Substitutions in an antibody Fv against a Clostridioides helix-turn-helix domain

The target was a helix-turn-helix domain from Clostridioides, with the sequence: MKLSKLKELREQKGYTQQTLSTKMGMSIRAYAYKENGQRDFTVEELEQILYYLDINANELLEPHRKID

The starting Fv was: VH: QVQLQESGPGLVAPSQSLSITCTVSGFQVHLQPINWVRQPPGKGLEWLGMIGLFGSANYNSALKSRLSISKDNSKSQVFLKMNSLHTDDTARYYCARLGPSSDRYWGQGTTLTVSS VL: DIVLTQSPASLSASVGETVTITCRASGNLNGDLAWYQQKQGKSPQLLVYYSSNLSDGVPSRFSGSGSGTQYSLKINSLQPDDFGSYYCQHLNFYIQTFGGGTKLEIK

Here is the predicted structure of the unmutated complex.
Amino acid sequence: MKLSKLKELREQKGYTQQTLSTKMGMSIRAYAYKENGQRDFTVEELEQILYYLDINANELLEPHRKID
Amino acid sequence: QVQLQESGPGLVAPSQSLSITCTVSGFQVHLQPINWVRQPPGKGLEWLGMIGLFGSANYNSALKSRLSISKDNSKSQVFLKMNSLHTDDTARYYCARLGPSSDRYWGQGTTLTVSS
Amino acid sequence: DIVLTQSPASLSASVGETVTITCRASGNLNGDLAWYQQKQGKSPQLLVYYSSNLSDGVPSRFSGSGSGTQYSLKINSLQPDDFGSYYCQHLNFYIQTFGGGTKLEIK
Repeated sequence: MKLSKLKELREQKGYTQQTLSTKMGMSIRAYAYKENGQRDFTVEELEQILYYLDINANELLEPHRKID
Repeated sequence: QVQLQESGPGLVAPSQSLSITCTVSGFQVHLQPINWVRQPPGKGLEWLGMIGLFGSANYNSALKSRLSISKDNSKSQVFLKMNSLHTDDTARYYCARLGPSSDRYWGQGTTLTVSS
Repeated sequence: DIVLTQSPASLSASVGETVTITCRASGNLNGDLAWYQQKQGKSPQLLVYYSSNLSDGVPSRFSGSGSGTQYSLKINSLQPDDFGSYYCQHLNFYIQTFGGGTKLEIK
């Protein structure tokens, strides 16, 4: 997941971490940890982010990396 | 443009199963949750369920034992199946994209009549 | 589960009147409440989202308000085109909930 892009899109849509975490049923501390890269978002949490921010998954998902 | 169109059998006997197909076009959004909603004649809207981006489904708890929602992303189709039909299942059935923002899309709906 | 109780169930009013339709929730919605208009034989059309934001193309005589568990749709200066059914909807990622509807008839 492109975490810097997530932050950009959240801010562009006018959402604070508090507002989005509340909609997701997540504490702001837990959300901040994940947006900062300290923990991974689950698949369900990704779906909630896409839903509440009303964005396509392609804007946040990293392309397949070439390196094996 | 995003478009949704429902296709179903029209008339079905009681105790049989319903299968309705929702065909989506305008593929800017290939990972979208799709909802099913029905409306009996002269009555209100009733949410049936939804299928998420990765294929997980949630259902109206009162109907869950009879409902199955699945999809085929390669065909841009979402499927509603409902078993053990009763005459009370007579309604217009919609597929819809129900977002939190202003970008919401409904199909025209397809009418199902359950009658002996 | 959130239950939405909409009132009144039906309403008759004259052109030019102002009416208010209410939606009461069994729990806090945090402003995640939408209003739809449905004309007979048509799909629902979005009027208001996030409790108070007008959807594009909706006349300014419509307004939404409310917070917490109580929300309202107000229609100023009713026009003949405004009759039909109105539904509130709560937006939840897991479950979508509709109010029971309000039928507005122009007298």

All structures and binding outcomes described here were computed predictions, and none was measured.

The first trial was H:L31N in CDR-H1 (H: and L: mark the antibody's heavy and light chains, each numbered sequentially, and target residues have no prefix). The leucine had only grazed A57. The variant ranked better and became the running best. The asparagine hydrogen-bonded to N56, while H:Q32 gained a bond to D54 and the H:L98 backbone one to Y51. A polar side chain probably suited the polar D54–N56 loop better than leucine did.

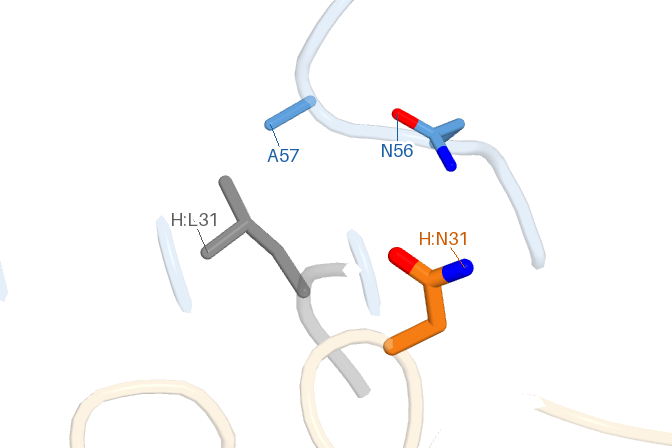
H:L31N beside target N56 and A57, with the old side chain gray, the new one orange and target residues blue. Dashes in these pictures mark polar contacts in a single prediction; a bond that most other predictions lack is treated as absent in the text.

The second trial combined H:G52A+H:S101T+L:N30L. The glycine had scarcely reached E47, the serine had no stable contact, and the asparagine lay against T22. The ranking was essentially unchanged, so the running best stayed. The alanine packed on E47, the threonine bonded to D54, and the leucine covered T22 and K23, with a backbone bond to K23. However, H:N31 and H:Q32 lost their hydrogen bonds, and gains and losses may have cancelled.

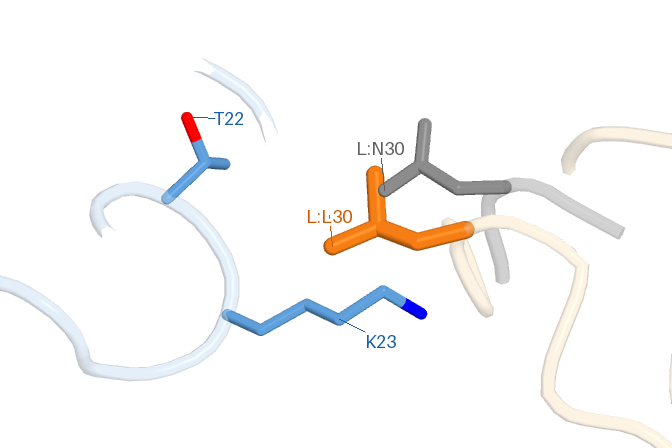
L:N30L near T22 and K23, with the old binder superposed on the new pose.

Next came H:P100V, at a CDR-H3 proline resting on Y51 and Y52. The calculation strongly disfavored it. Valine packed on the same tyrosines, and although H:Q32 let go of D54 and L:N30 of T22, L:Y94 gained bonds to E44 and Q48. The contacts did not explain so large a drop.

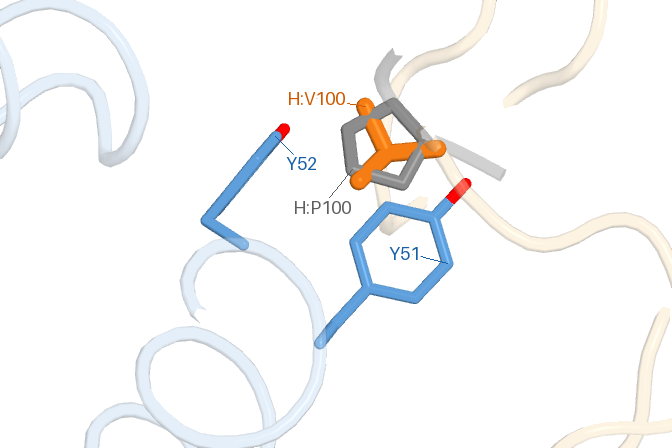
H:P100V with target Y51 and Y52.

The fourth trial, L:N92P, replaced a CDR-L3 asparagine that just brushed Y52. This variant was predicted to bind far worse. Proline made only glancing contact with Y51 and Y52, and the bonds from H:N31 and H:Q32 disappeared. Proline restricts the backbone and lacks an amide hydrogen, so it may have distorted the loop carrying L:F93 against both tyrosines.

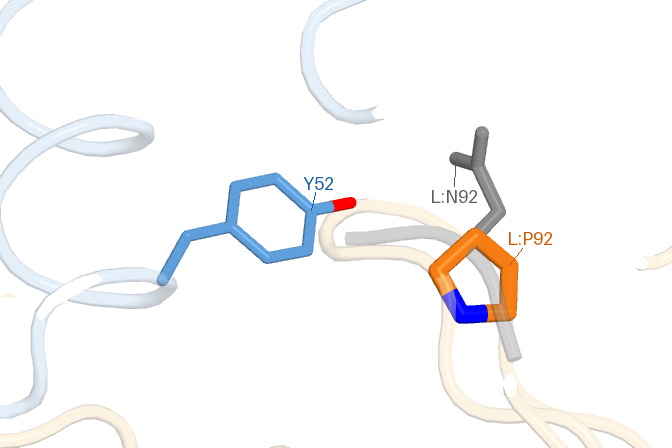
L:N92P beside target Y52.

H:N31S then exchanged the asparagine bonded to N56. It ranked about level with the running best and was not adopted. Serine made no lasting contact, which suggested that the first trial's gain owed more to replacing leucine with a small polar residue than to that particular hydrogen bond.

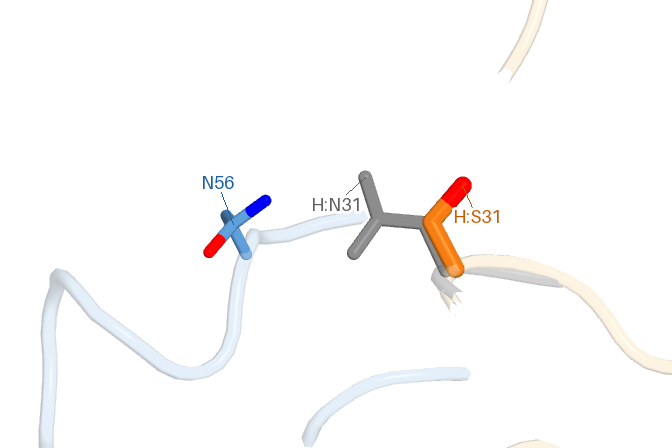
H:N31S next to target N56.

The sixth trial was H:P33E+H:F54P+H:G99A. H:P33 had packed on Y51, H:G99 had skimmed it, and H:F54 in CDR-H2 had lain over V43 and E47, its backbone bonded to E47. By the model, the variant was far less likely to bind. No reliable pose emerged, so there were no new contacts to read. Losing the aromatic ring and its backbone amide hydrogen was a plausible cause, as was bringing glutamate to an acidic surface, but the effects could not be separated.

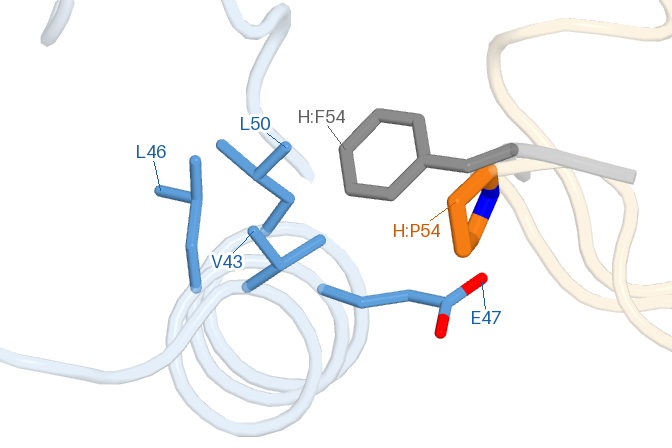
H:F54P with V43, L46, E47 and L50, the variant superposed on the earlier design's pose.

In H:Q32F+H:S56T, the glutamine had been bonded to D54, while the serine had no regular partner. The pair ranked much lower. Neither new side chain found a steady contact, the pose shifted, and H:P33 and H:L53 came away from Y51 and L50. A bulky ring unable to hydrogen-bond to the polar loop seemed the likelier cause, though it was not tested alone.

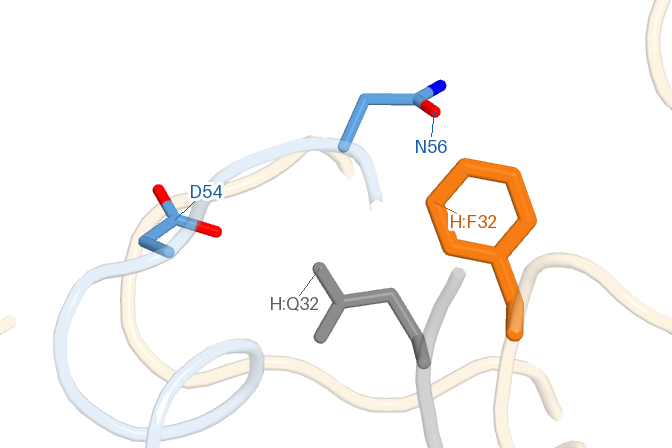
H:Q32F near target D54 and N56.

The eighth trial, H:L98V, altered a CDR-H3 residue whose backbone bonded to Y51. It was disfavored by the calculation. Valine hardly touched Y51, and the contacts of H:Q32 with D54, H:P33 with Y51 and H:L53 with E47 were lost. Branching next to the backbone may have changed how the loop sat.

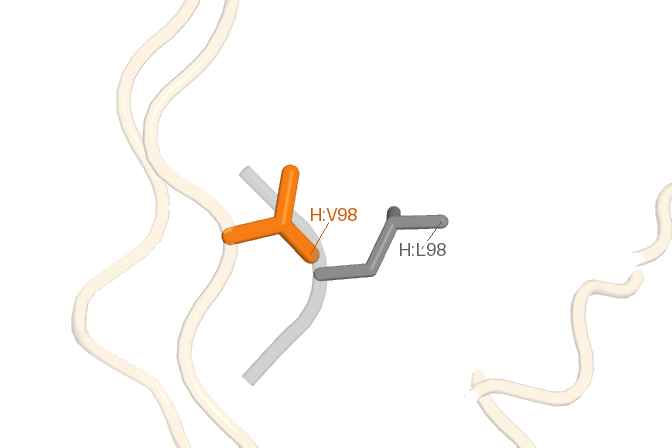
H:L98V, with no target residue near enough to be drawn.

H:G52S+H:P100R+L:Y94N followed, replacing the glycine at the edge of E47, the proline on Y51 and Y52, and a CDR-L3 tyrosine lying against Q48. The result ranked far worse. The model could not place this Fv with confidence. A long, charged arginine may have fitted poorly against the tyrosines, but either companion substitution could have contributed.

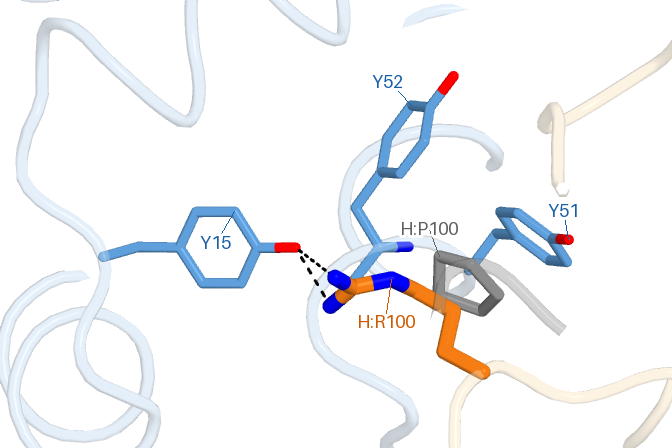
H:P100R with target Y15, Y51 and Y52.

The tenth trial paired H:S56T+L:N92P, at the serine without a stable contact and the asparagine brushing Y52. Predicted binding was worse. Threonine again found no partner and proline again barely reached the tyrosines, while contacts from H:Q32, H:P33 and H:L53 were lost. Having already been disfavored alone, the proline was the likely cause.

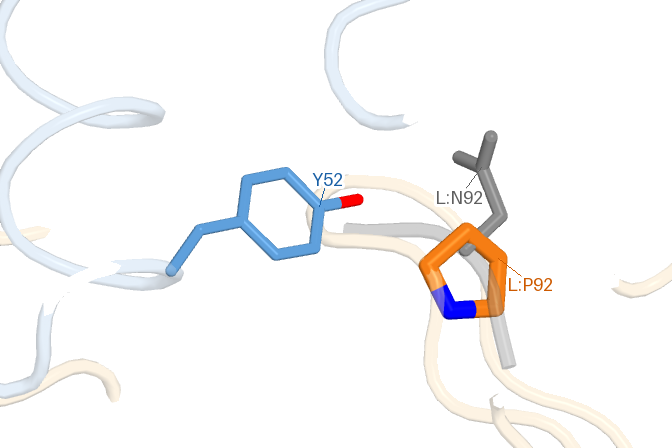
L:N92P and target Y52 in the double variant.

Then came H:P100V+L:N30L+L:Y94H, at residues that had packed on Y51 and Y52, on T22, and on Q48, respectively. The combination ranked higher, and all three substitutions entered the running best. Valine kept the tyrosine packing, leucine spanned T22 and K23 with a backbone bond to K23, and histidine bonded to E44. H:S101 also engaged D54 and L:Y50 reached K13, although H:N31 and H:Q32 lost their bonds. Since H:P100V alone had been strongly disfavored and L:N30L had appeared in a neutral trial, the gain probably came from the histidine or from the substitutions acting together.

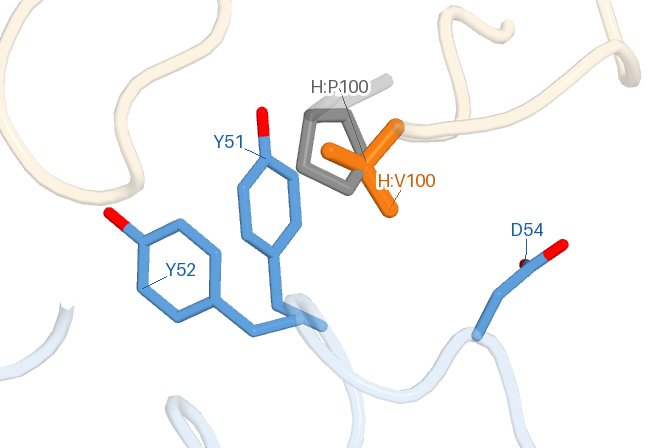
H:P100V with target Y51, Y52 and D54.

The twelfth trial was L:L30I+L:Y50K. The CDR-L1 leucine had covered T22 and K23, and the CDR-L2 tyrosine had packed on and bonded to K13. The model rated this variant less likely to bind. Isoleucine reproduced the leucine's contacts, whereas lysine lost K13 and only grazed Y15. That pointed to the lysine, which removed a ring and put positive charge near the target's K13 and K23, though it was not isolated.

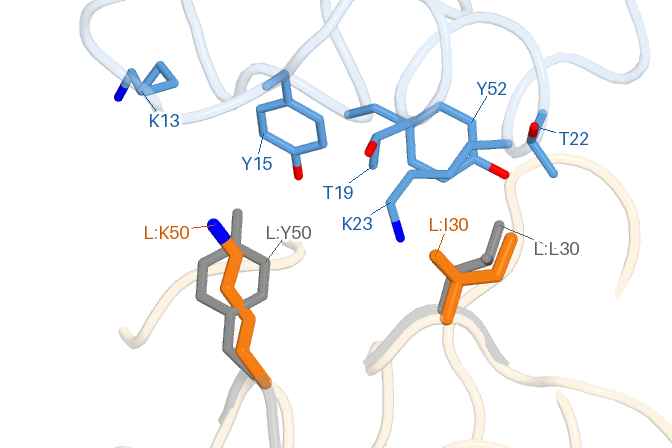
L:L30I+L:Y50K among target K13, Y15, T19, T22, K23 and Y52.

L:L91E changed a CDR-L3 leucine in faint contact with Y51 and Y52. It ranked worse than the running best. Glutamate touched the tyrosines no more closely, while L:Y50 lost K13 and H:L53 lost its packing on E47. An unpaired charge beside the aromatic rings was probably costly.

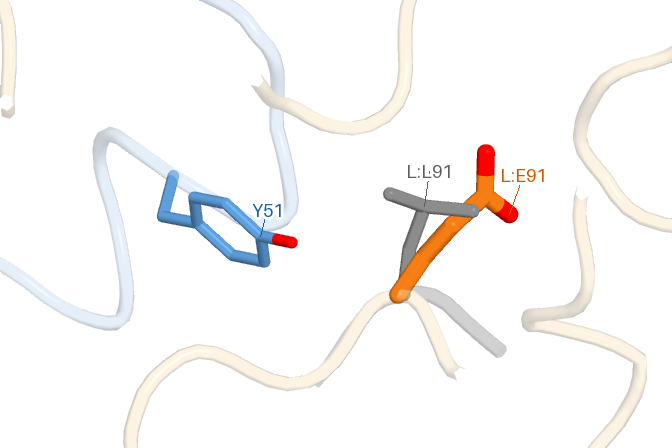
L:L91E beside target Y51.

The fourteenth trial combined H:G52S+H:F54P+H:S101I. The glycine had been just within reach of E47, the phenylalanine had covered V43 and E47, and the serine had bonded to D54. The calculation heavily disfavored the set. The pose moved, the new serine added nothing at E47, proline retained only V43, and isoleucine held D54 through its backbone alone. Both variants containing H:F54P had fallen steeply, consistent with a need for the ring, but so had both containing H:G52S.

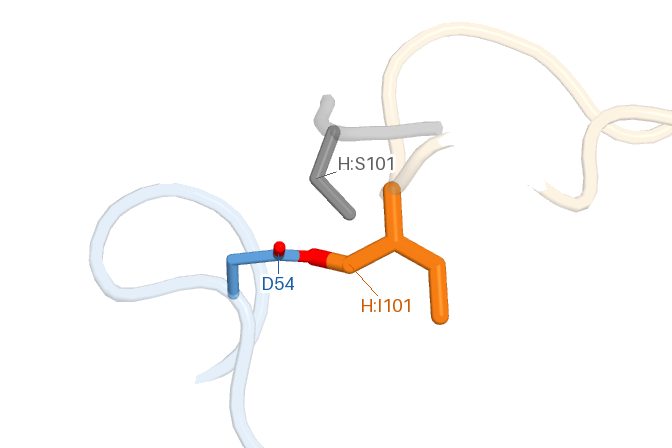
H:S101I near D54, with the old binder superposed on the new pose.

H:G52A+H:L53V changed neighboring CDR-H2 residues. The glycine had barely met E47, while the leucine had packed on it and bonded to it through the backbone. This pair was predicted to bind better and became the running best. Alanine now packed on E47, valine lay against L50, and H:N31 gained packing on N56 and bonds to the A57 backbone. L:Y50 lost K13 and L:H94 lost E44, so those contacts appeared dispensable. The compact nonpolar pair probably fitted the helix more closely, though neither substitution could be credited alone.

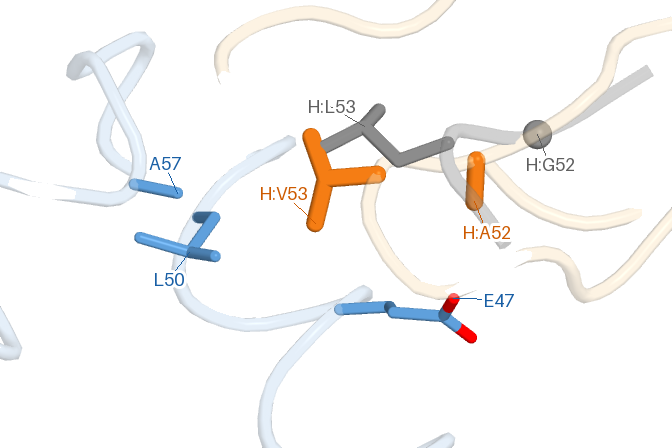
H:G52A+H:L53V with target E47, L50 and A57.

That design was the overall best. It carried H:L31N+H:G52A+H:L53V+H:P100V+L:N30L+L:Y94H and ranked far better than the start, with a confidently predicted interface. Its sequence was: VH: QVQLQESGPGLVAPSQSLSITCTVSGFQVHNQPINWVRQPPGKGLEWLGMIAVFGSANYNSALKSRLSISKDNSKSQVFLKMNSLHTDDTARYYCARLGVSSDRYWGQGTTLTVSS VL: DIVLTQSPASLSASVGETVTITCRASGNLLGDLAWYQQKQGKSPQLLVYYSSNLSDGVPSRFSGSGSGTQYSLKINSLQPDDFGSYYCQHLNFHIQTFGGGTKLEIK

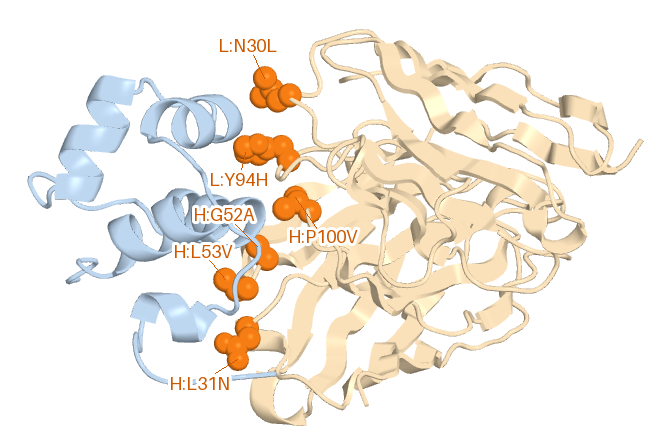
The final complex, with the target pale blue, the binder pale orange and side chains that differ from the start as orange spheres.

The predictions favored a binder centered on the target helix bearing E47, L50, Y51 and Y52. Compact nonpolar residues at H:52 and H:53 lay against E47 and L50, the H:F54 ring covered V43, E47, L50 and L61, and the backbone of H:54 to H:56 bonded to E47. The tyrosines took nonpolar packing from H:M50, H:V100 and L:F93, with hydrogen bonds from L:N92 and L:Q96. Polar side chains at H:31, H:32 and H:101 suited the stretch from D54 to N58. At the other edge, L:L30 covered T22 and K23, L:D32 formed a salt bridge with K23, and L:Y50 bonded to Y15.

The calculation disfavored proline at L:92, glutamate at L:91, valine at H:98, and valine at H:100 when introduced alone. On the weaker evidence of combined substitutions, it also argued against serine at H:52, proline at H:54, phenylalanine at H:32, and new charges at H:33, H:100 or L:50.